The target was a putative HNH homing endonuclease from Bastillevirinae, possibly a single domain of it: MKENWESLKGVVKHGDKYAVSTLGRVKNANTGRILKPYTTPLGYHQVSLCSNSQCKNYRVHRLVALVFIPNPDNKREVNHKDTNKQNNCISNLEWSTSSENHKHAYAHGLMKPPVKKRTKPVKKTKPKPKGRNRAELTEQDVIEIRKLAATGEYTHEKLSTMFGVHRRTISYIIQRKTWADVG

The starting design was a 64-residue minibinder: SEEEEDRAFPKFNEALPDIKEEYKKNGFSEELFQRFKAKAVEIMGMTDEQNIRNMMSNMFEDDQ

A model of the two together, with the target as the first chain:
């Protein structure tokens, strides 16, 4: 495949002077310098794009998909078809959902089936009840937490993961020990 | 996890102004890299030195 380049201007924050290629390379379009990617703990290539001394990280496969792959269904994730997270050629990428990515990874033997019948908590002594550095909740978040809890489809643990707070915080919200004046 | 990385990078980026200012004045040095690496290890949990060097290059060499 011939390598083609497209600008990241107006595509992502701090992207104005950068371009991304169909082979998954990123360059400073002003200097021609090809950025050396670094690898996340999960194996994804990342680069840092900077302007005015401010930087933001981007996963390379997402940059490629944003520029080159139409996303009419507004899917949130990008999947590597061959399961190689460092193969960021356009032909290896597709927009996907979390559910589709789990099915794809499972079909390729990369993960075990979810342990739905597990009833015991994972750890009781490891998690300190610390939520001091998680995202702050808004009144709308509290309303949504209570709405989702009322469906019966979401455990307090699942809600805590979804909203970035400790499970005890979810319990207190639902019991109205906190945020009692909301909703 | 990807969510942990996404939360850590803003904190990491906020810890760099003194290092970035010194890079602007004096350029690269191994001492400055070791200060950058310490932050990358502490805040981002990075372990591979070459990855950390590539990240520093991304963040500092193209911002001039």
């Amino acid at each position: 495949m011939k390598e083609n380049w497209e600008s990241l201007k107006g595509v992502v924050k701090h992207g104005d002077k950068y371009a991304v290629s169909t082979l998954g390379r990123v360059k400073n379009a002003n200097t021609g310098r090809i950025l050396k990617p670094y690898t996340t703990p999960l194996g994804y290539h990342q680069v840092s794009l900077c302007s005015n001394s401010q930087c933001k990280n981007y996963r390379v496969h997402r940059l490629v998909a944003l520029v080159f792959i139409p996303n009419p269904d507004n899917k949130r994730e990008v999947n590597h078809k061959d399961t190689n997270k460092q193969n960021n050629c356009i032909s290896n990428l597709e927009w996907s959902t979390s559910s589709e990515n789990h099915k794809h990874a499972y079909a390729h033997g990369l993960m075990k089936p979810p342990v739905k019948k597990r009833t015991k908590p994972v750890k009781k002594t490891k998690p300190k009840p610390k939520g001091r550095n998680r995202a702050e909740l808004t009144e709308q978040d509290v309303i949504e937490i209570r709405k989702l809890a009322a469906t019966g489809e979401y455990t307090h643990e699942k809600l805590s993961t979804m909203f970035g707070v400790h499970r005890r915080t979810i319990s207190y919200i639902i019991q109205r020990k906190t945020w009692a004046d909301v909703g | 996890s990807e969510e942990e990385e996404d939360r850590a990078f803003p904190k990491f980026n906020e810890a760099l102004p003194d290092i970035k200012e010194e890079y602007k004045k004096n350029g690269f040095s191994e001492e400055l890299f070791q200060r950058f690496k310490a932050k990358a290890v502490e805040i981002m949990g990075m372990t591979d030195e070459q990855n950390i060097r590539n990240m520093m290059s991304n963040m500092f060499e193209d911002d001039q």

The binder's first and third helices lay against a site formed by target strands and loops. It included the aromatic Tyr38 and Tyr44, the basic Lys17, Arg33 and Arg59, and accessible backbone at Thr39, Ser48 and Cys55. All structures and effects described here came from computer prediction, with no measurement of binding. Each step made one or two swaps in the template, the best design up to that point.

The first step, N51V, replaced an asparagine in helix 3 that lay against target Tyr38 and Thr39 and hydrogen-bonded to the Thr39 backbone. Predicted affinity decreased sharply. No reliable bound arrangement emerged, perhaps because valine's side chain cannot make that hydrogen bond.

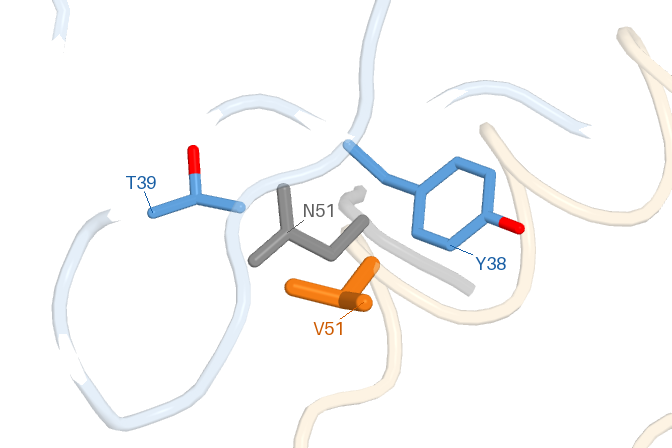
N51V beside target Tyr38 and Thr39, with the old side chain gray, the new one orange and target residues blue. Each close-up shows one of several predicted models, with close polar atoms joined by dashes; the description keeps to bonds found in a majority of the models.

M55F altered a helix 3 methionine resting on target Tyr38. Predicted affinity was essentially unchanged, and the template was kept. Phenylalanine met the same ring, suggesting that either hydrophobic side chain could cover it.

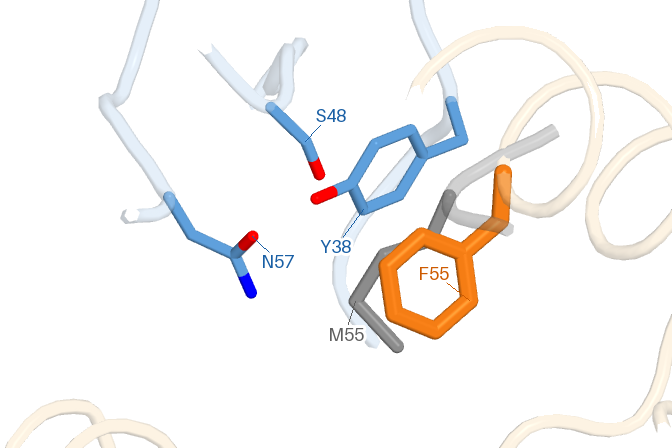
M55F with target Tyr38, Ser48 and Asn57.

N51L/E61M combined a swap at the Thr39 contact with one at binder Glu61, which formed a salt bridge with target Arg33. The pair was computed to be highly unfavorable. The model could not place the binder with confidence, and either lost polar interaction might have been responsible.

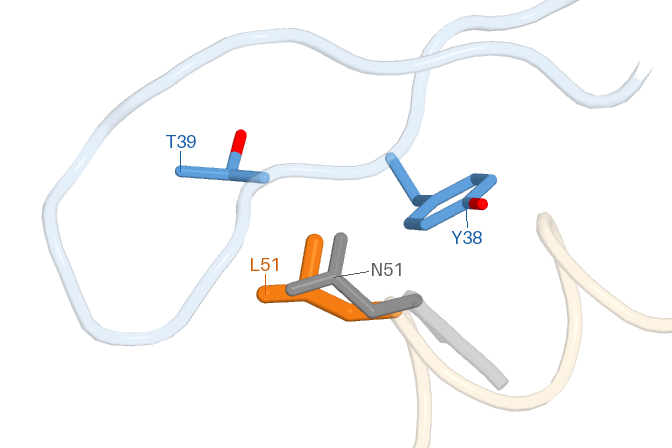
N51L next to target Tyr38 and Thr39.

In F9V/D63H, the helix 1 phenylalanine had lain along target Cys55, Lys56 and Asn57, while the helix 3 aspartate had touched target Cys50 and hydrogen-bonded to Ser53. The variant was predicted to bind worse. Neither new residue held a stable contact. Valine was probably too short to replace the ring, though the two losses could not be separated.

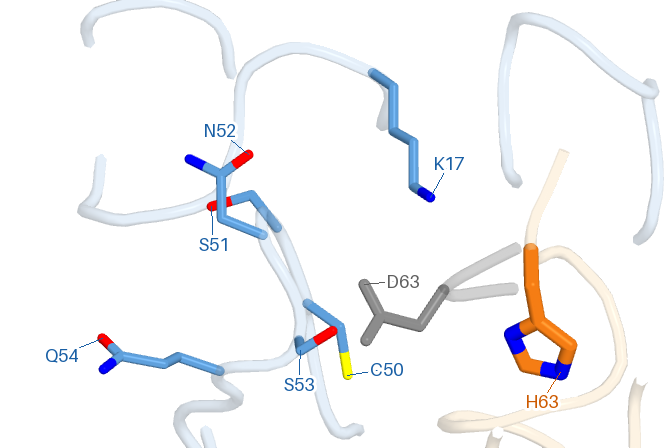
D63H near target Lys17, Cys50 and Ser53.

The next step was K20Y/N58V. Binder Lys20 only grazed target Ser53 and Cys55, whereas binder Asn58 nestled against target Leu35, Val47 and Ser48 and hydrogen-bonded to the backbone of Lys36 and Ser48. These swaps were predicted to destabilize the complex severely. No dependable structure resulted; loss of the well-connected amide was a plausible but unisolated cause.

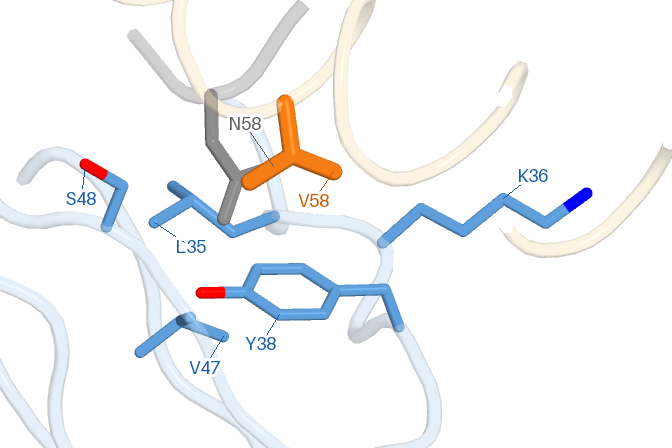
N58V among target Leu35, Lys36, Val47 and Ser48.

N58Y/D62E changed the same asparagine along with binder Asp62, which hydrogen-bonded to target Asn28 and, through its own backbone, to Lys17. Much weaker binding was predicted. The binder's position was again uncertain. Tyrosine may have been too bulky to approach the target backbone, although the longer acid could also have contributed.

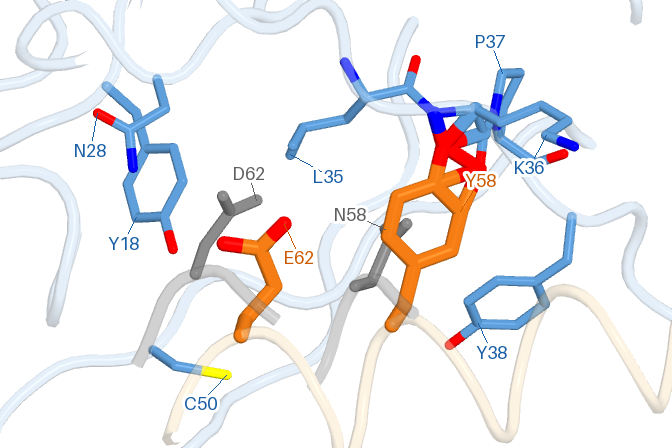
N58Y/D62E with target Tyr18, Asn28, Leu35 and Lys36.

K20R/N58Q revisited the peripheral lysine and the asparagine that bridged the backbone of target Lys36 and Ser48. Predicted affinity increased, and this variant became the template. Gln58 kept the Ser48 hydrogen bond and added target Tyr38 to its packing partners, while Arg20 merely brushed target Cys55. Binder Phe9 also gained contact with target Tyr38, Thr40 and Gln46. A longer reach with the same amide could explain the gain, but neither swap was tested alone.

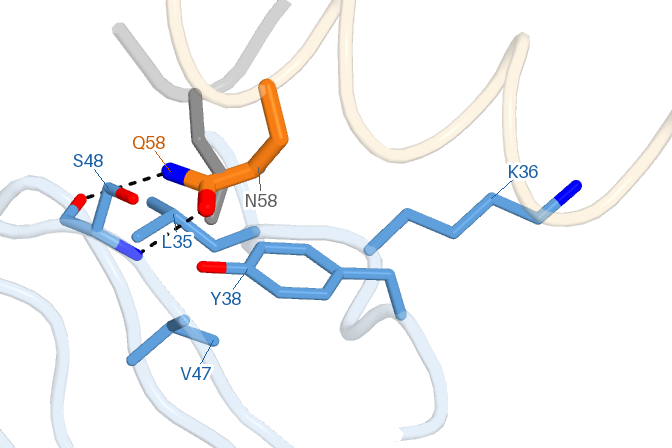
N58Q amid target Leu35, Lys36, Tyr38, Val47 and Ser48.

M55F/Q64M paired the swap over target Tyr38 with one at the binder's terminal glutamine, which lightly touched target Lys17 and Thr31. The design was predicted to bind far worse. Phe55 still met Tyr38, and Met64 found no lasting partner. The earlier neutrality of M55F cast suspicion on Q64M, but the template had since changed, and the contacts did not explain so large a drop.

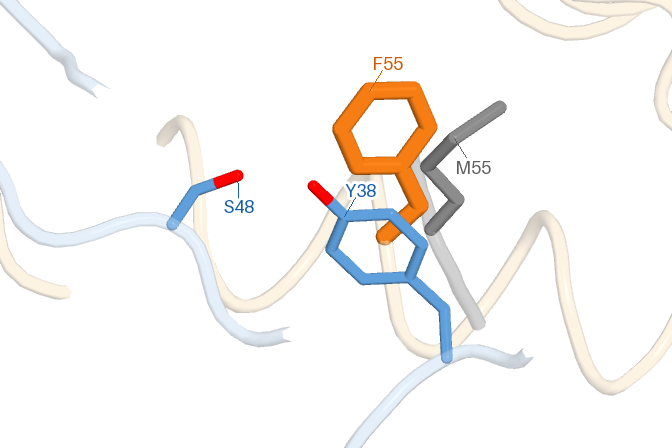
M55F beside target Tyr38 and Ser48.

D6K reversed the charge of a helix 1 aspartate that formed a salt bridge with target Arg59. The swap was computed to be unfavorable. Lys6 made no persistent contact, and although binder Glu2 gained a bridge to Arg59, a positive charge probably suited this neighborhood poorly.

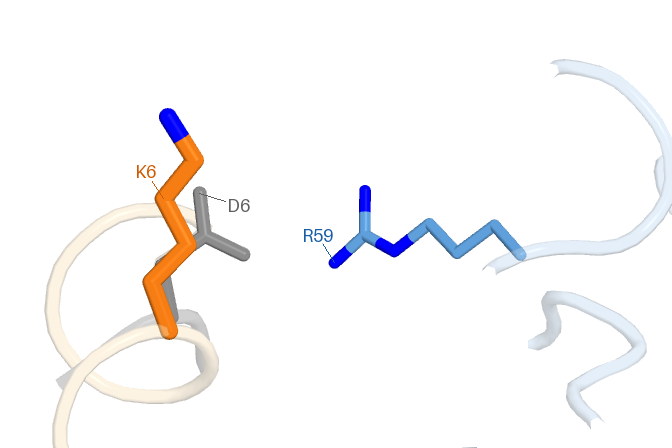
D6K and target Arg59.

D62N neutralized a helix 3 aspartate that, in this template, scarcely reached target Lys17. Predicted affinity decreased. Asn62 instead skimmed target Arg33. Such faint contacts explained little, but a negative charge may have helped near these basic residues.

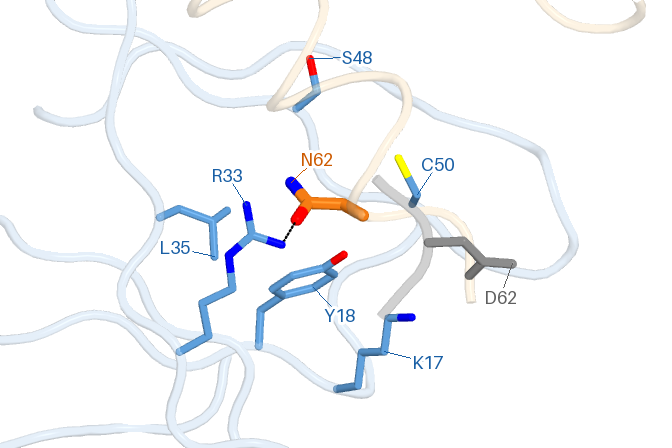
D62N with target Lys17, Tyr18 and Arg33.

K24R exchanged a helix 1 lysine in marginal contact with target Ser53. The variant was predicted to bind about as well, and the template stood. Arginine had no regular partner, consistent with a position at the fringe of the interface.

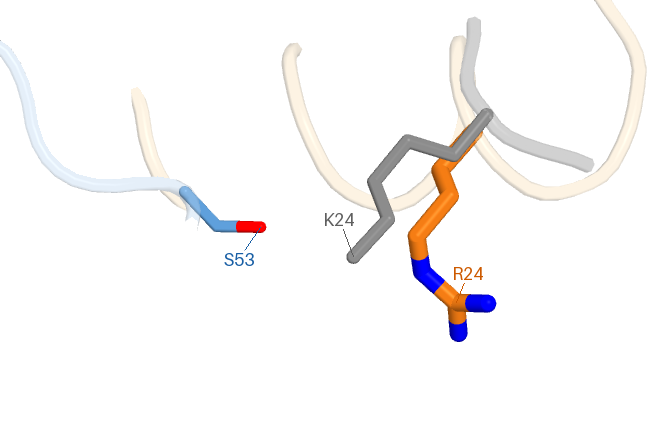
K24R near target Ser53.

N51V was then applied to the current template, where binder Asn51 still touched target Thr39 and bonded to its backbone. It was predicted to destabilize the complex greatly. Once more no credible binding geometry appeared, supporting a need for a hydrogen-bonding side chain here.

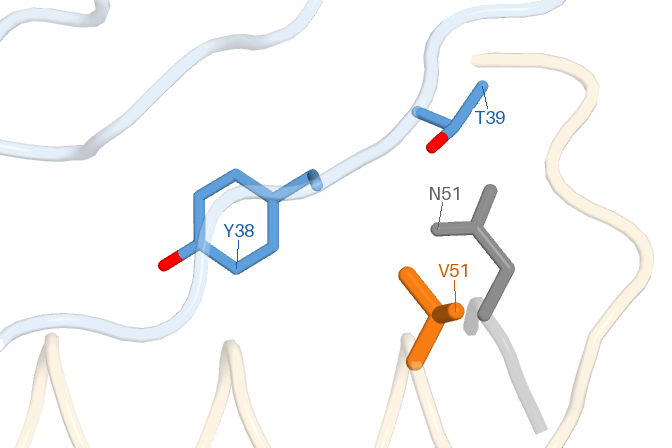
N51V against target Tyr38 and Thr39.

E3R/N51L changed binder Glu3, which had no consistent target contact, together with the asparagine bonded to target Thr39. Predicted affinity decreased steeply. The binder could not be positioned reliably. Leucine's lack of a polar group fitted the valine results, though the added positive charge might also have mattered.

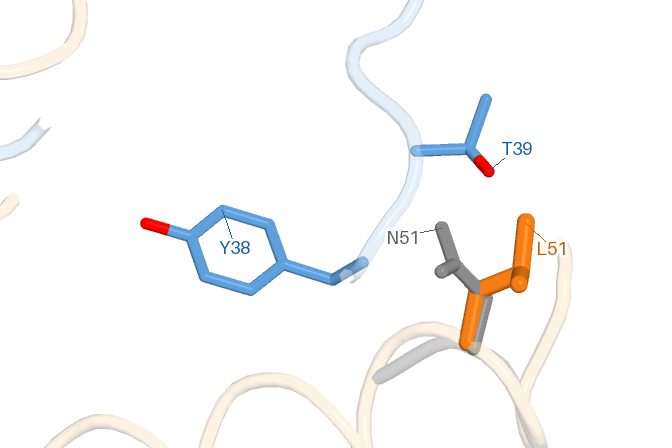
N51L overlaid on the template's pose, with target Tyr38 and Thr39.

D6T/F9I replaced two helix 1 residues: the acid paired with target Arg59, and the ring now lying on target Tyr38, Thr40, Gln46 and Asn57. The combination was computed to be strongly unfavorable. No convincing complex formed, plausibly because a charge pair and a broad packing surface were removed together.

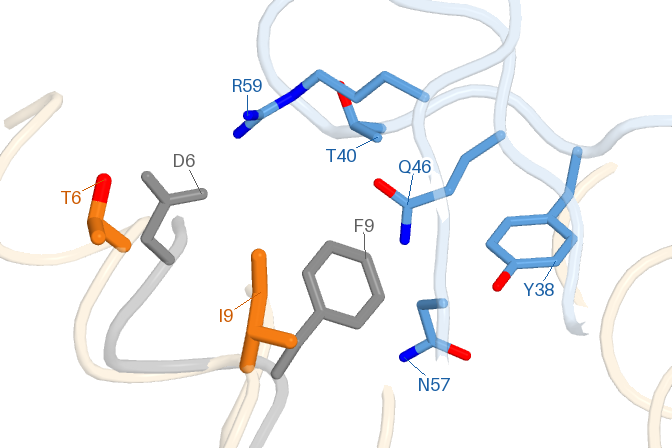
D6T/F9I overlaid on the template's pose, with target Tyr38, Thr40, Gln46, Asn57 and Arg59.

N51S shortened the side chain that hydrogen-bonded to the backbone of target Thr39. This design was predicted to bind more tightly and became the template. Ser51 retained the bond and packed against target Tyr38, while binder Glu5 gained a hydrogen bond to target Gln46. A small hydroxyl apparently supplied the polarity that valine and leucine lacked, and may have fitted more easily than the amide.

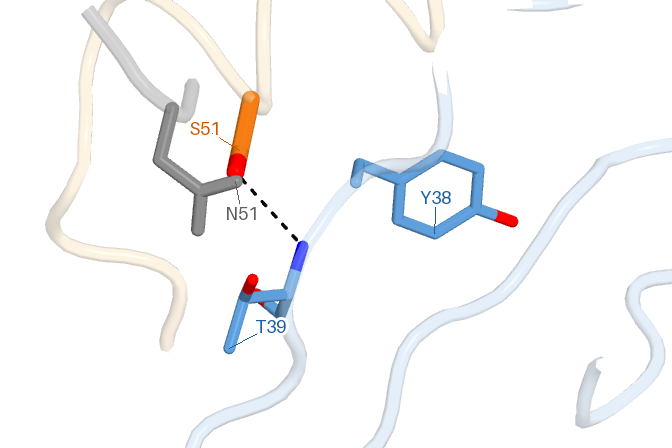
N51S alongside target Tyr38 and Thr39.

E2D/F9W again concerned helix 1. Binder Glu2 had packed against target Leu42, Tyr44 and Arg59 and hydrogen-bonded to the latter two, while binder Phe9 lay along target Cys55, Lys56 and Asn57. The variant was predicted to bind much more weakly. Asp2 made only a salt bridge with Arg59, Trp9 engaged only Asn57, and binder Asp6 lost its bridge to Arg59. The shorter acid, the larger ring or both may have unseated the helix.

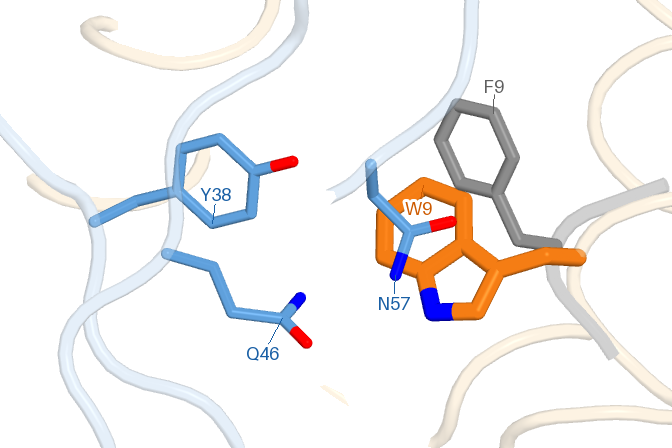
F9W with target Tyr38, Gln46 and Asn57, the old binder overlaid on the new pose.

N13Q/S57D altered a helix 1 asparagine hydrogen-bonded to the backbone of target Cys55 and a helix 3 serine hydrogen-bonded to target Arg33. The pair was computed to be favorable and was retained. Gln13 preserved its bond and also packed on Cys55. Asp57 had no fixed partner, but binder Glu61 gained a hydrogen bond to target Asn28, and binder Asp62 traded a salt bridge with target Arg33 for one with Lys17. Extra packing, added negative charge or both could have helped.

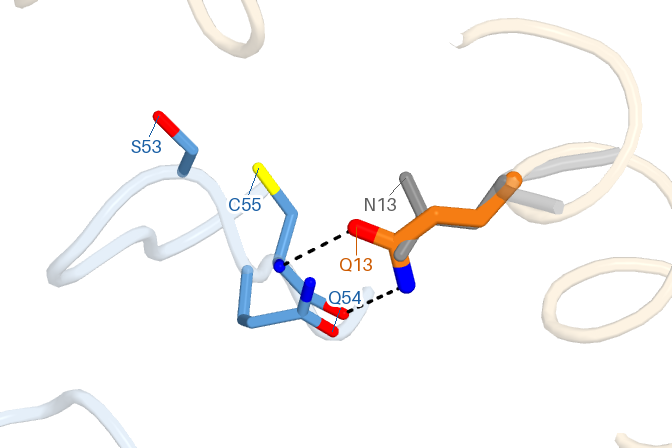
N13Q with target Ser53, Gln54 and Cys55.

The best design overall carried N13Q/K20R/N51S/S57D/N58Q and was predicted to bind far better than the starting design, with a confidently modelled interface: SEEEEDRAFPKFQEALPDIREEYKKNGFSEELFQRFKAKAVEIMGMTDEQSIRNMMDQMFEDDQ

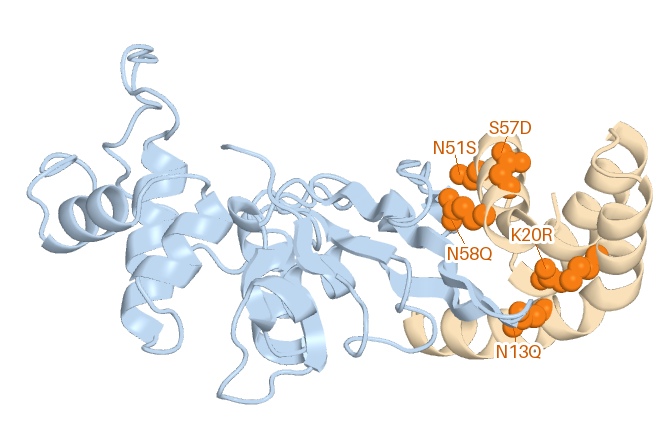
The final complex, with the target pale blue, the binder pale orange and side chains that differ from the start as orange spheres.

The predictions favored polar side chains that hydrogen-bonded to the target's backbone while packing beside it: serine at binder position 51 for Thr39, glutamine at 58 for Lys36 and Ser48, and glutamine at 13 for Cys55. Only the serine's benefit was isolated. They also favored acids facing the target's basic residues, with binder Glu2, Glu5 and Asp6 around Arg59, and binder Asp62 near Lys17. Binder Phe9 and Met59 packed on target Cys55, and binder Met46 and Met55 on target Tyr38.

On this evidence, the clearest things to avoid were a nonpolar residue at binder position 51, a positive charge at 6 and loss of the charge at 62. Valine or tyrosine at 58 and every replacement tried for Phe9 were also predicted to bind worse, although always in the company of a second swap.